A minibinder for Streptococcus Peptidase E

The surface that the binder covered on Streptococcus Peptidase E consisted of several beta strands with their neighbouring helices and loops. It offered a mixture of aliphatic, aromatic and polar side chains.

Target sequence: MKLFLTSYIGWTEKQLEEYTGYIVEGIKTFENLDFTVDILDITQENNKECDLAIASCNCLCISGGNTFYLLQELKKKKLIEFIKQRLTGGMLYIGESAGAVITSENIEYNSIMDNPNVATELKYYTGLNL

Starting minibinder, 73 residues: ELKHVLAPAFPNLDGDLRVVRFYLKKSGLRKEQIKEIVRVFMKRNGASDEEIEEVVEDLEEKFGDNIEIEYSR

Computed backbone of the complex, before any changes:
């Protein structure tokens, strides 16, 4: 069983250190449940690589990060509708923090927790709307 | 239909509030694997054992539905 884990990159060095430990714990957790875990960084991979990675997994887990930046990068890679299609087709989804918020119809309310100004190209805040 | 509602606003912002959302389909996984995934992810986000088992019991009746679980501490 194959899992992709993605996280927002763009935090301070201190935030990344704390979050790396959380990611490693999550990977070990999935491996103990007989998943093969792959990491997908949608900011570093091209659209084709992102499409292939998500098309080949049984479970998509999106962990923390800045929700507005995450939404921006998903939209830039044209992944919103693709992820929704995969979920309809039976892919499992696990969202923690930003990954849970991104499932909303509109993520604007999360500006209380996350700074929207890091997402300089984001024009509208429609999420996955699940 | 029994599902937890994600609150759109979280006025307690200092890390005491955790939100976990599952979109689970039984196809391809055993029921016990799904339960263990839920237990593990709720536990790592600060749920008590009592809270976890309430959710897991509810899942036995709701497999096949979209399931939203909101957790806060």
């Amino acid at each position: 069983m194959k899992l992709f884990l993605t996280s927002y990159i763009g935090w301070t060095e201190k935030q990344l250190e704390e979050y790396t430990g959380y990611i490693v714990e999550g990977i070990k957790t999935f491996e103990n449940l007989d998943f093969t875990v792959d990491i997908l960084d949608i900011t570093q991979e091209n659209n084709k690589e992102c499409d292939l990675a998500i098309a080949s997994c049984n479970c998509l887990c999106i962990s923390g990060g800045n929700t507005f930046y995450l939404l921006q990068e998903l939209k830039k890679k044209k992944l919103i509708e693709f992820i929704k299609q995969r979920l309809t087709g039976g892919m499992l989804y696990i969202g923690e923090s930003a990954g849970a918020v991104i499932t909303s119809e509109n993520i604007e309310y999360n500006s209380i927790m996350d700074n929207p100004n890091v997402a300089t190209e984001l024009k509208y805040y429609t999420g996955l709307n699940l | 239909e029994l599902k937890h509602v994600l609150a759109p606003a979280f006025p307690n912002l200092d890390g005491d509030l955790r939100v976990v959302r599952f979109y689970l389909k039984k196809s391809g996984l055993r029921k016990e694997q799904i339960k263990e995934i839920v237990r593990v992810f709720m536990k790592r986000n600060g749920a008590s054992d009592e809270e976890i088992e309430e959710v897991v019991e509810d899942l036995e009746e709701k497999f096949g539905d979209n399931i939203e679980i909101e957790y806060s501490r």

Structures and binding effects alike were a prediction model's presumably sensible estimates, and none was measured. Each candidate was made from the baseline, the best design up to that point, and compared with it. The first baseline was the starting design, which could not be placed reliably on the target.

With F41I+R44N, both in the binder's first helix, predicted affinity fell. The swaps replaced an aromatic ring with a branched side chain and a long cationic residue with a short amide. Neither design had a dependable pose, so contacts could not explain the decline.

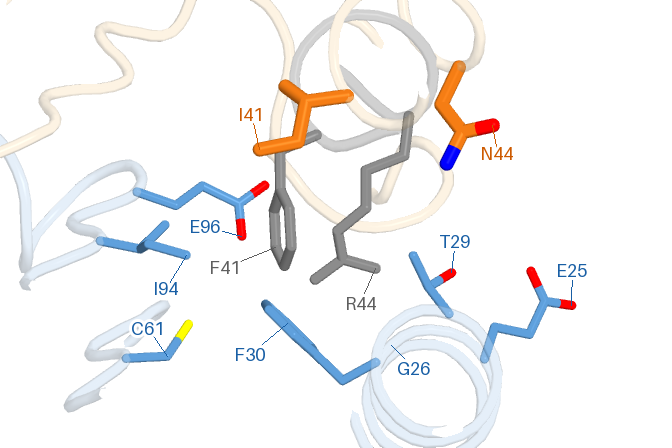
F41I+R44N near target Phe30, Cys61, Ile94 and Glu96, with old side chains gray, new ones orange and target residues blue. Here and below, any dashes link polar atoms that lie close in one sampled model; the text counts only contacts that most of the models share.

F10L+F22L left predicted binding about the same. Phenylalanines in a binder loop and the first strand became leucines, still hydrophobic but no longer aromatic. The binder's placement remained uncertain, and the starting design was kept.

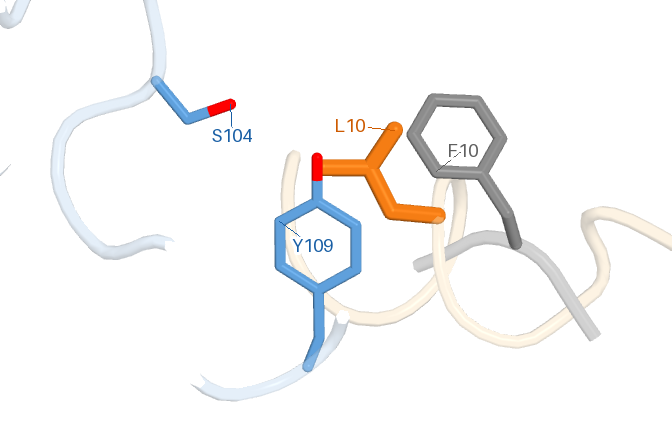
F10L near target Ser104 and Tyr109, with the old binder laid onto the new pose.

F10Y+F41L made little difference to the modelled interaction. Adding a hydroxyl in the binder loop while removing a ring from the first helix produced no trustworthy pose, and neither swap was retained.

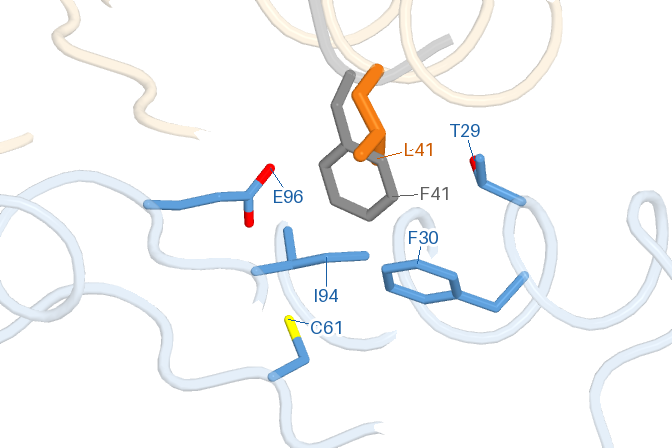
F41L with target Thr29, Phe30, Cys61, Ile94 and Glu96.

V19L+N45H was predicted to improve binding, and a defined pose emerged. In the binder's first strand, Leu19 formed a backbone hydrogen bond with target Ser97 and rested against target Ala100. In the first helix, His45 touched and hydrogen-bonded to target Glu96. Leucine's extra reach and histidine's ability to donate to a carboxylate could each have helped. This candidate became the baseline.

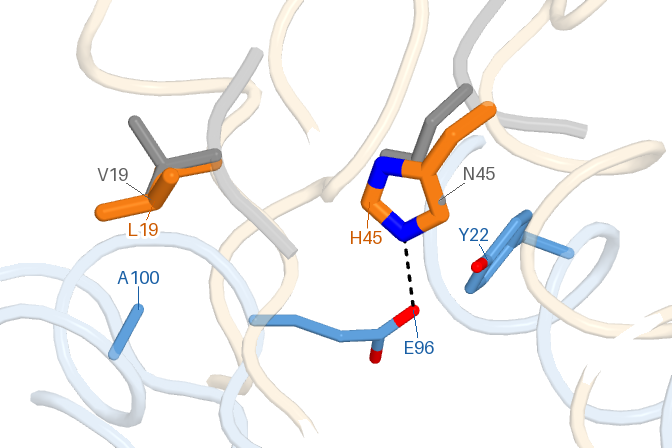
V19L+N45H with target Tyr22, Glu96 and Ala100.

R21T+F22V, in the binder's first strand, weakened the modelled interaction. Binder Arg21 had paired its backbone with target Gly95 and hydrogen-bonded to target Thr103, while binder Phe22 lay against target Ile94. The candidate had no reliable placement and was dropped. Its shorter side chains may have been unable to reach those partners.

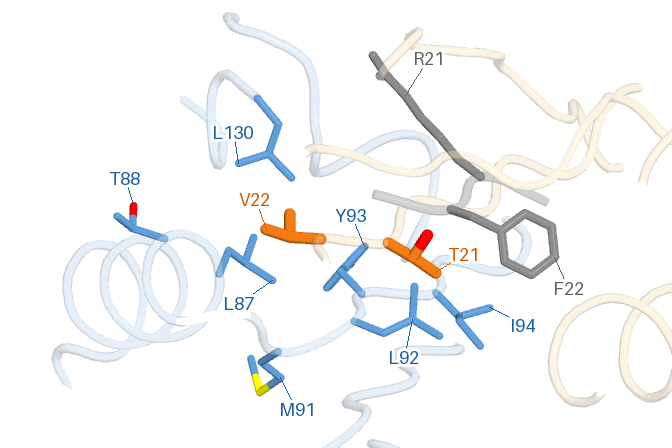
R21T+F22V laid onto the earlier pose, near target Leu92, Tyr93, Ile94 and Leu130.

After Y23M+R44W, predicted affinity fell. Binder Tyr23, in the strand, had contacted target Leu87 and Leu130 and bonded to the backbone of target Tyr93. Binder Arg44, in the helix, had leaned on target Tyr22. The pose became uncertain, perhaps because one site lost a ring or the other gained a bulky, uncharged one. The baseline stood.

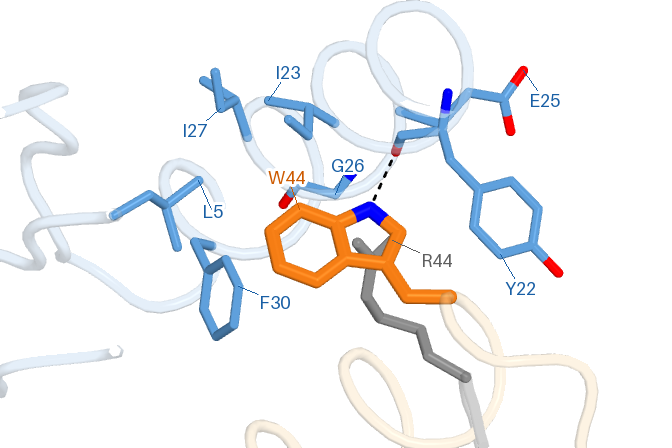
R44W near target Tyr22, Ile23, Gly26 and Phe30.

H4R+R44H was predicted to impair binding and was set aside. Binder His4, in a loop, had no consistent partner, whereas binder Arg44 had touched target Tyr22. Losing the long arginine therefore seemed the likelier cause, although there was no dependable new pose in which to check this.

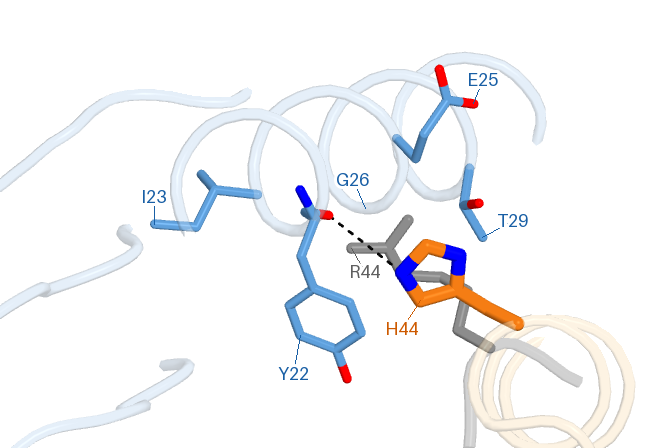
R44H near target Tyr22, Glu25, Gly26 and Thr29.

With R21K+V40L, predicted affinity rose sharply. Binder Lys21 preserved the strand's backbone bond to target Gly95 and the hydrogen bond to target Thr103, and added contact with target Ala100. In the binder helix, Leu40 met target Phe30 as valine had, possibly fitting the ring more closely.

The pose also shifted. Binder Val5 reached target Val118, binder Leu29 met target Phe35, and binder Arg30 formed a salt bridge with target Asp34, while binder Ile37 left target Met1. The gain may have reflected this wider reseating, and both swaps entered the baseline.

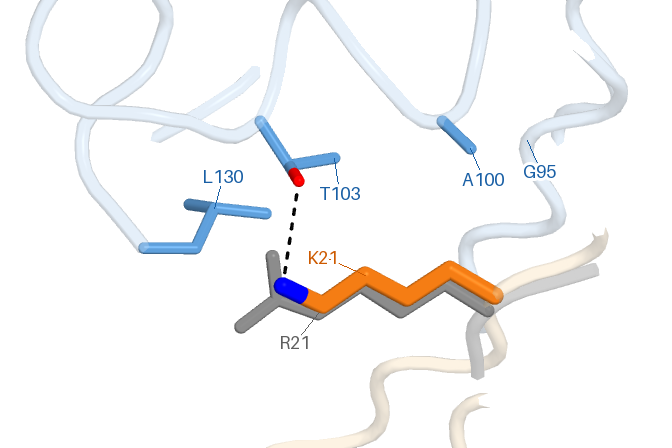
R21K with target Gly95, Ala100, Thr103 and Leu130.

F22Y+E54K made the modelled interaction much weaker. The binder adopted a different pose, with its Tyr22 against target Glu96, whereas its Phe22 had sat on target Ile94. Position 54, in the binder's second helix, had no lasting contact with either charge. A hydroxyl poorly suited to a hydrophobic site was a plausible cause, though the charge reversal could have contributed. Both swaps were discarded.

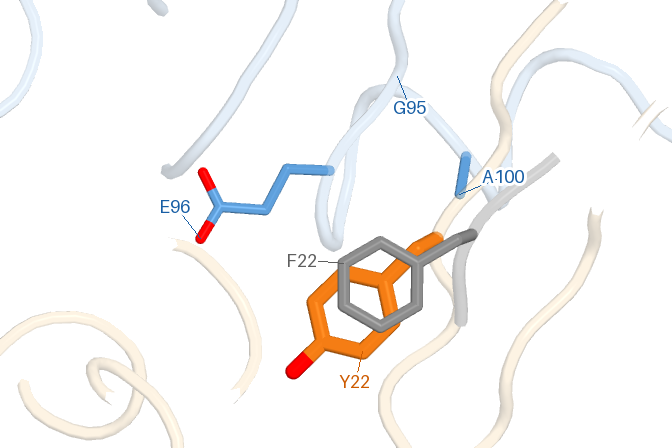
F22Y near target Gly95, Glu96 and Ala100, with the old binder laid onto the new pose.

V5K+Q33F brought a steep fall in predicted affinity and was not kept. Binder Val5, in a loop, had touched target Val118. Binder Gln33, in the first helix, had lain against target Phe35 and hydrogen-bonded to the backbone of target Leu33. No credible pose remained, possibly because lysine put a charge at a nonpolar contact or because phenylalanine lacked glutamine's hydrogen-bonding group.

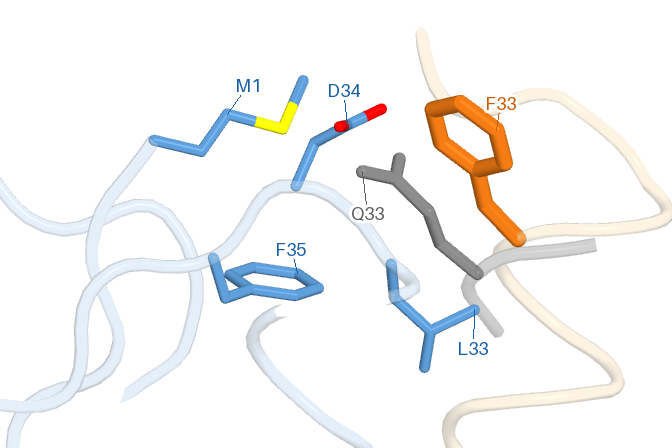
Q33F laid onto the earlier pose, near target Met1, Leu33, Asp34 and Phe35.

L6K+Q33E strengthened the modelled interaction. Binder Leu6, in a loop, had touched target Gly10, but Lys6 had no regular partner. Binder Glu33 stayed against target Phe35 without glutamine's hydrogen bond. As the pose shifted, binder Lys25 reached target Leu87 and binder Leu40 reached target Gly26, while binder Arg30 lost its salt bridge to target Asp34. The local contacts did not explain the gain, which may have come from the repositioning. This became the baseline.

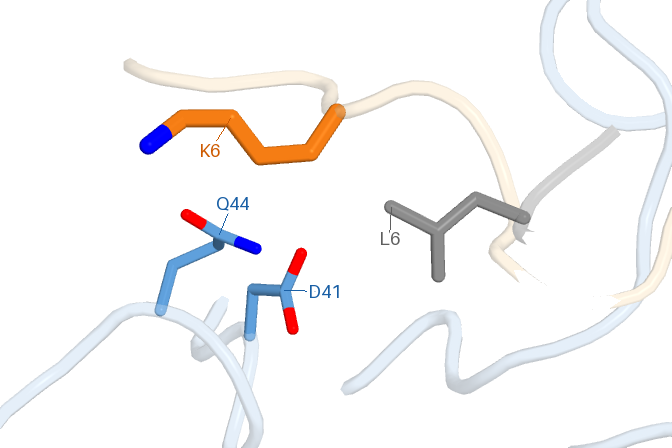
L6K near target Asp41 and Gln44, with the old binder laid onto the new pose.

V20S+K21I was predicted to impair binding severely. Binder Val20 had only grazed target Ile94 through Glu96, but Ser20 took over Lys21's backbone bond to target Gly95 and its contact with target Ala100. Binder Ile21 merely brushed target Tyr93 and Ile94, and the bond to target Thr103 vanished.

The strand appeared to have slipped out of register. Binder Leu19 lost target Ser97 and Ala100, and binder Phe22 lost target Ile94. New contacts from binder Ile37 to target Leu33 and Ile94 evidently did not compensate, and the candidate was dropped.

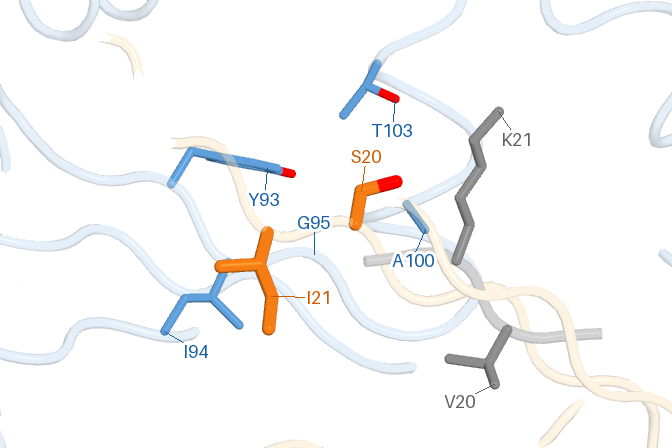
V20S+K21I near target Ile94, Gly95, Ala100 and Thr103, with the old binder laid onto the new pose.

With V20S+F41M, the modelled interaction became far weaker and the placement uncertain. Binder Phe41 had reached from the helix to target Cys61, Ile94 and Glu96, a patch that flexible methionine might fill less well. Serine also favors strands less than valine does, so the swap at binder position 20 could have mattered despite Val20's light contact. Neither was adopted.

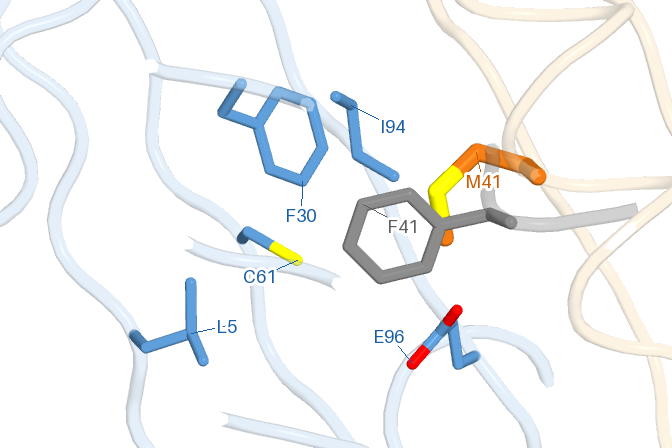
F41M with target Leu5, Phe30, Cys61, Ile94 and Glu96.

F10T+H45K lowered predicted affinity. Binder Phe10 had rested on target Val118, whereas Thr10 only skimmed residues such as target Gly65 and Met113. Binder Lys45 replaced histidine's hydrogen bond to target Glu96 with a salt bridge and hydrogen-bonded to target Tyr22. In the shifted pose, binder Leu13 and Leu17 met target Tyr19 and binder Glu33 paired with target Lys2, but binder Leu40 left target Gly26. The lost packing may have outweighed these additions, and the baseline held.

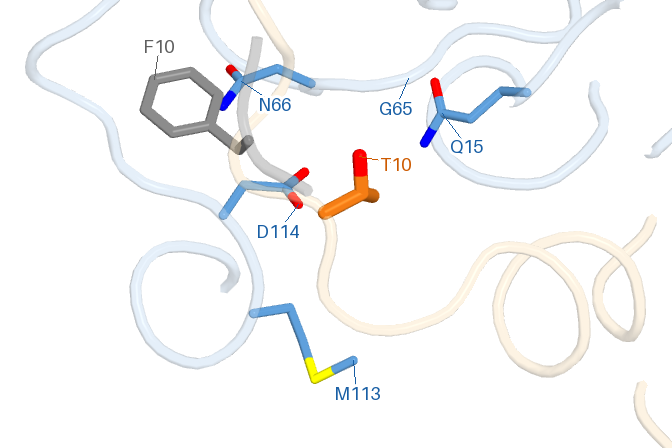
F10T near target Gln15, Gly65 and Met113, with the old binder laid onto the new pose.

Under F22Y+R30S, predicted affinity fell a long way, and no clear pose survived. Binder Arg30, in a loop, had no persistent contact in this baseline, while binder Phe22 lay on target Ile94. Suspicion again fell on the tyrosine hydroxyl, although that swap was never tested alone. The candidate was set aside.

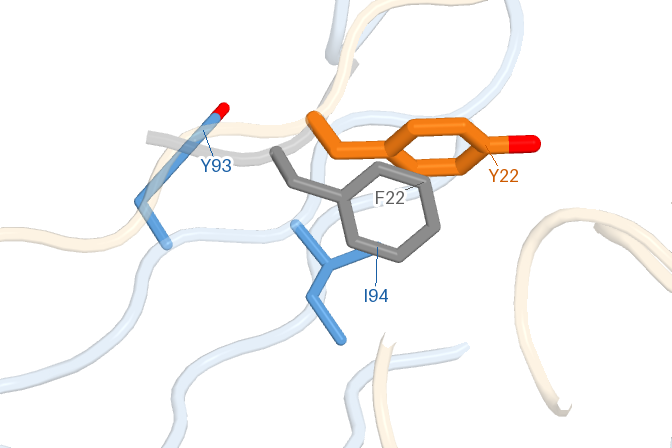
F22Y laid onto the earlier pose, beside target Tyr93 and Ile94.

K6L+L40V, which restored two starting residues, greatly weakened the modelled interaction. Binder position 6 had no stable partner either way. Binder Leu40 had touched target Gly26 and Phe30, whereas Val40 touched target Thr29 and Phe30 in a shifted pose that also gave binder Glu33 a salt bridge to target Lys2. Valine may have been too short to fill the space beside the glycine, though the swaps were not separated. The baseline was retained.

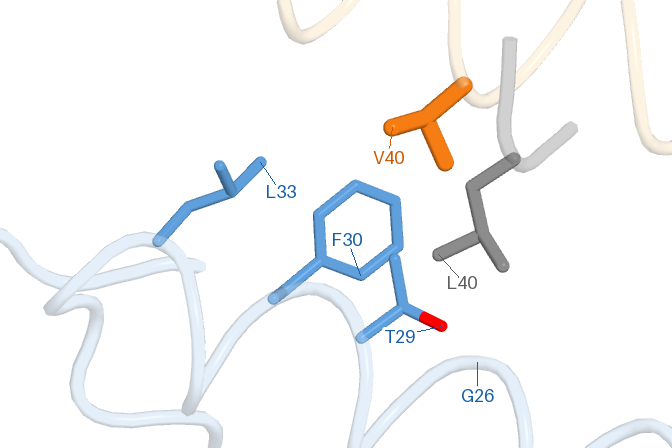
L40V with target Gly26, Thr29, Phe30 and Leu33.

The best design overall carried L6K+V19L+R21K+Q33E+V40L+N45H. It had a confidently modelled interface and much stronger predicted binding than the start.

Final sequence: ELKHVKAPAFPNLDGDLRLVKFYLKKSGLRKEEIKEIVRLFMKRHGASDEEIEEVVEDLEEKFGDNIEIEYSR

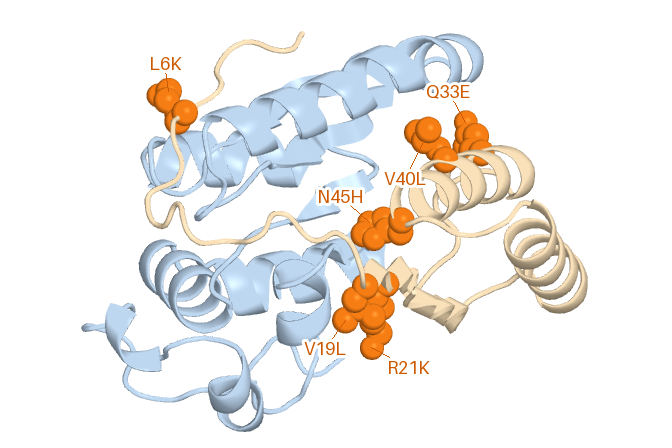
The whole final complex, with the target pale blue, the binder pale orange and side chains that differ from the start as orange spheres.

The predictions favored a binder strand whose positions 19, 21 and 23 paired with the backbones of target Ser97, Gly95 and Tyr93. Along it, the preferred side chains were leucine at 19 against target Ala100, lysine at 21 reaching target Thr103, phenylalanine at 22 on target Ile94 and tyrosine at 23 against target Tyr93 and Leu130.

In the binder helix, they favored hydrophobic Ile37 and Leu40 around target Phe30 and aromatic Phe41 over target Cys61 and Ile94. Binder Arg44 and His45 supplied a positive charge and a hydrogen bond for target Glu96. Elsewhere, binder Phe10 covered target Val118, and binder Leu29 and Glu33 met target Phe35.

Because swaps came in pairs, these individual preferences remained inferences. The predictions argued against serine at binder position 20, beta-branched residues at 21, tyrosine or valine at 22, a shorter side chain at 40 and replacing Arg44. Extra salt bridges did not rescue candidates whose packing had shifted.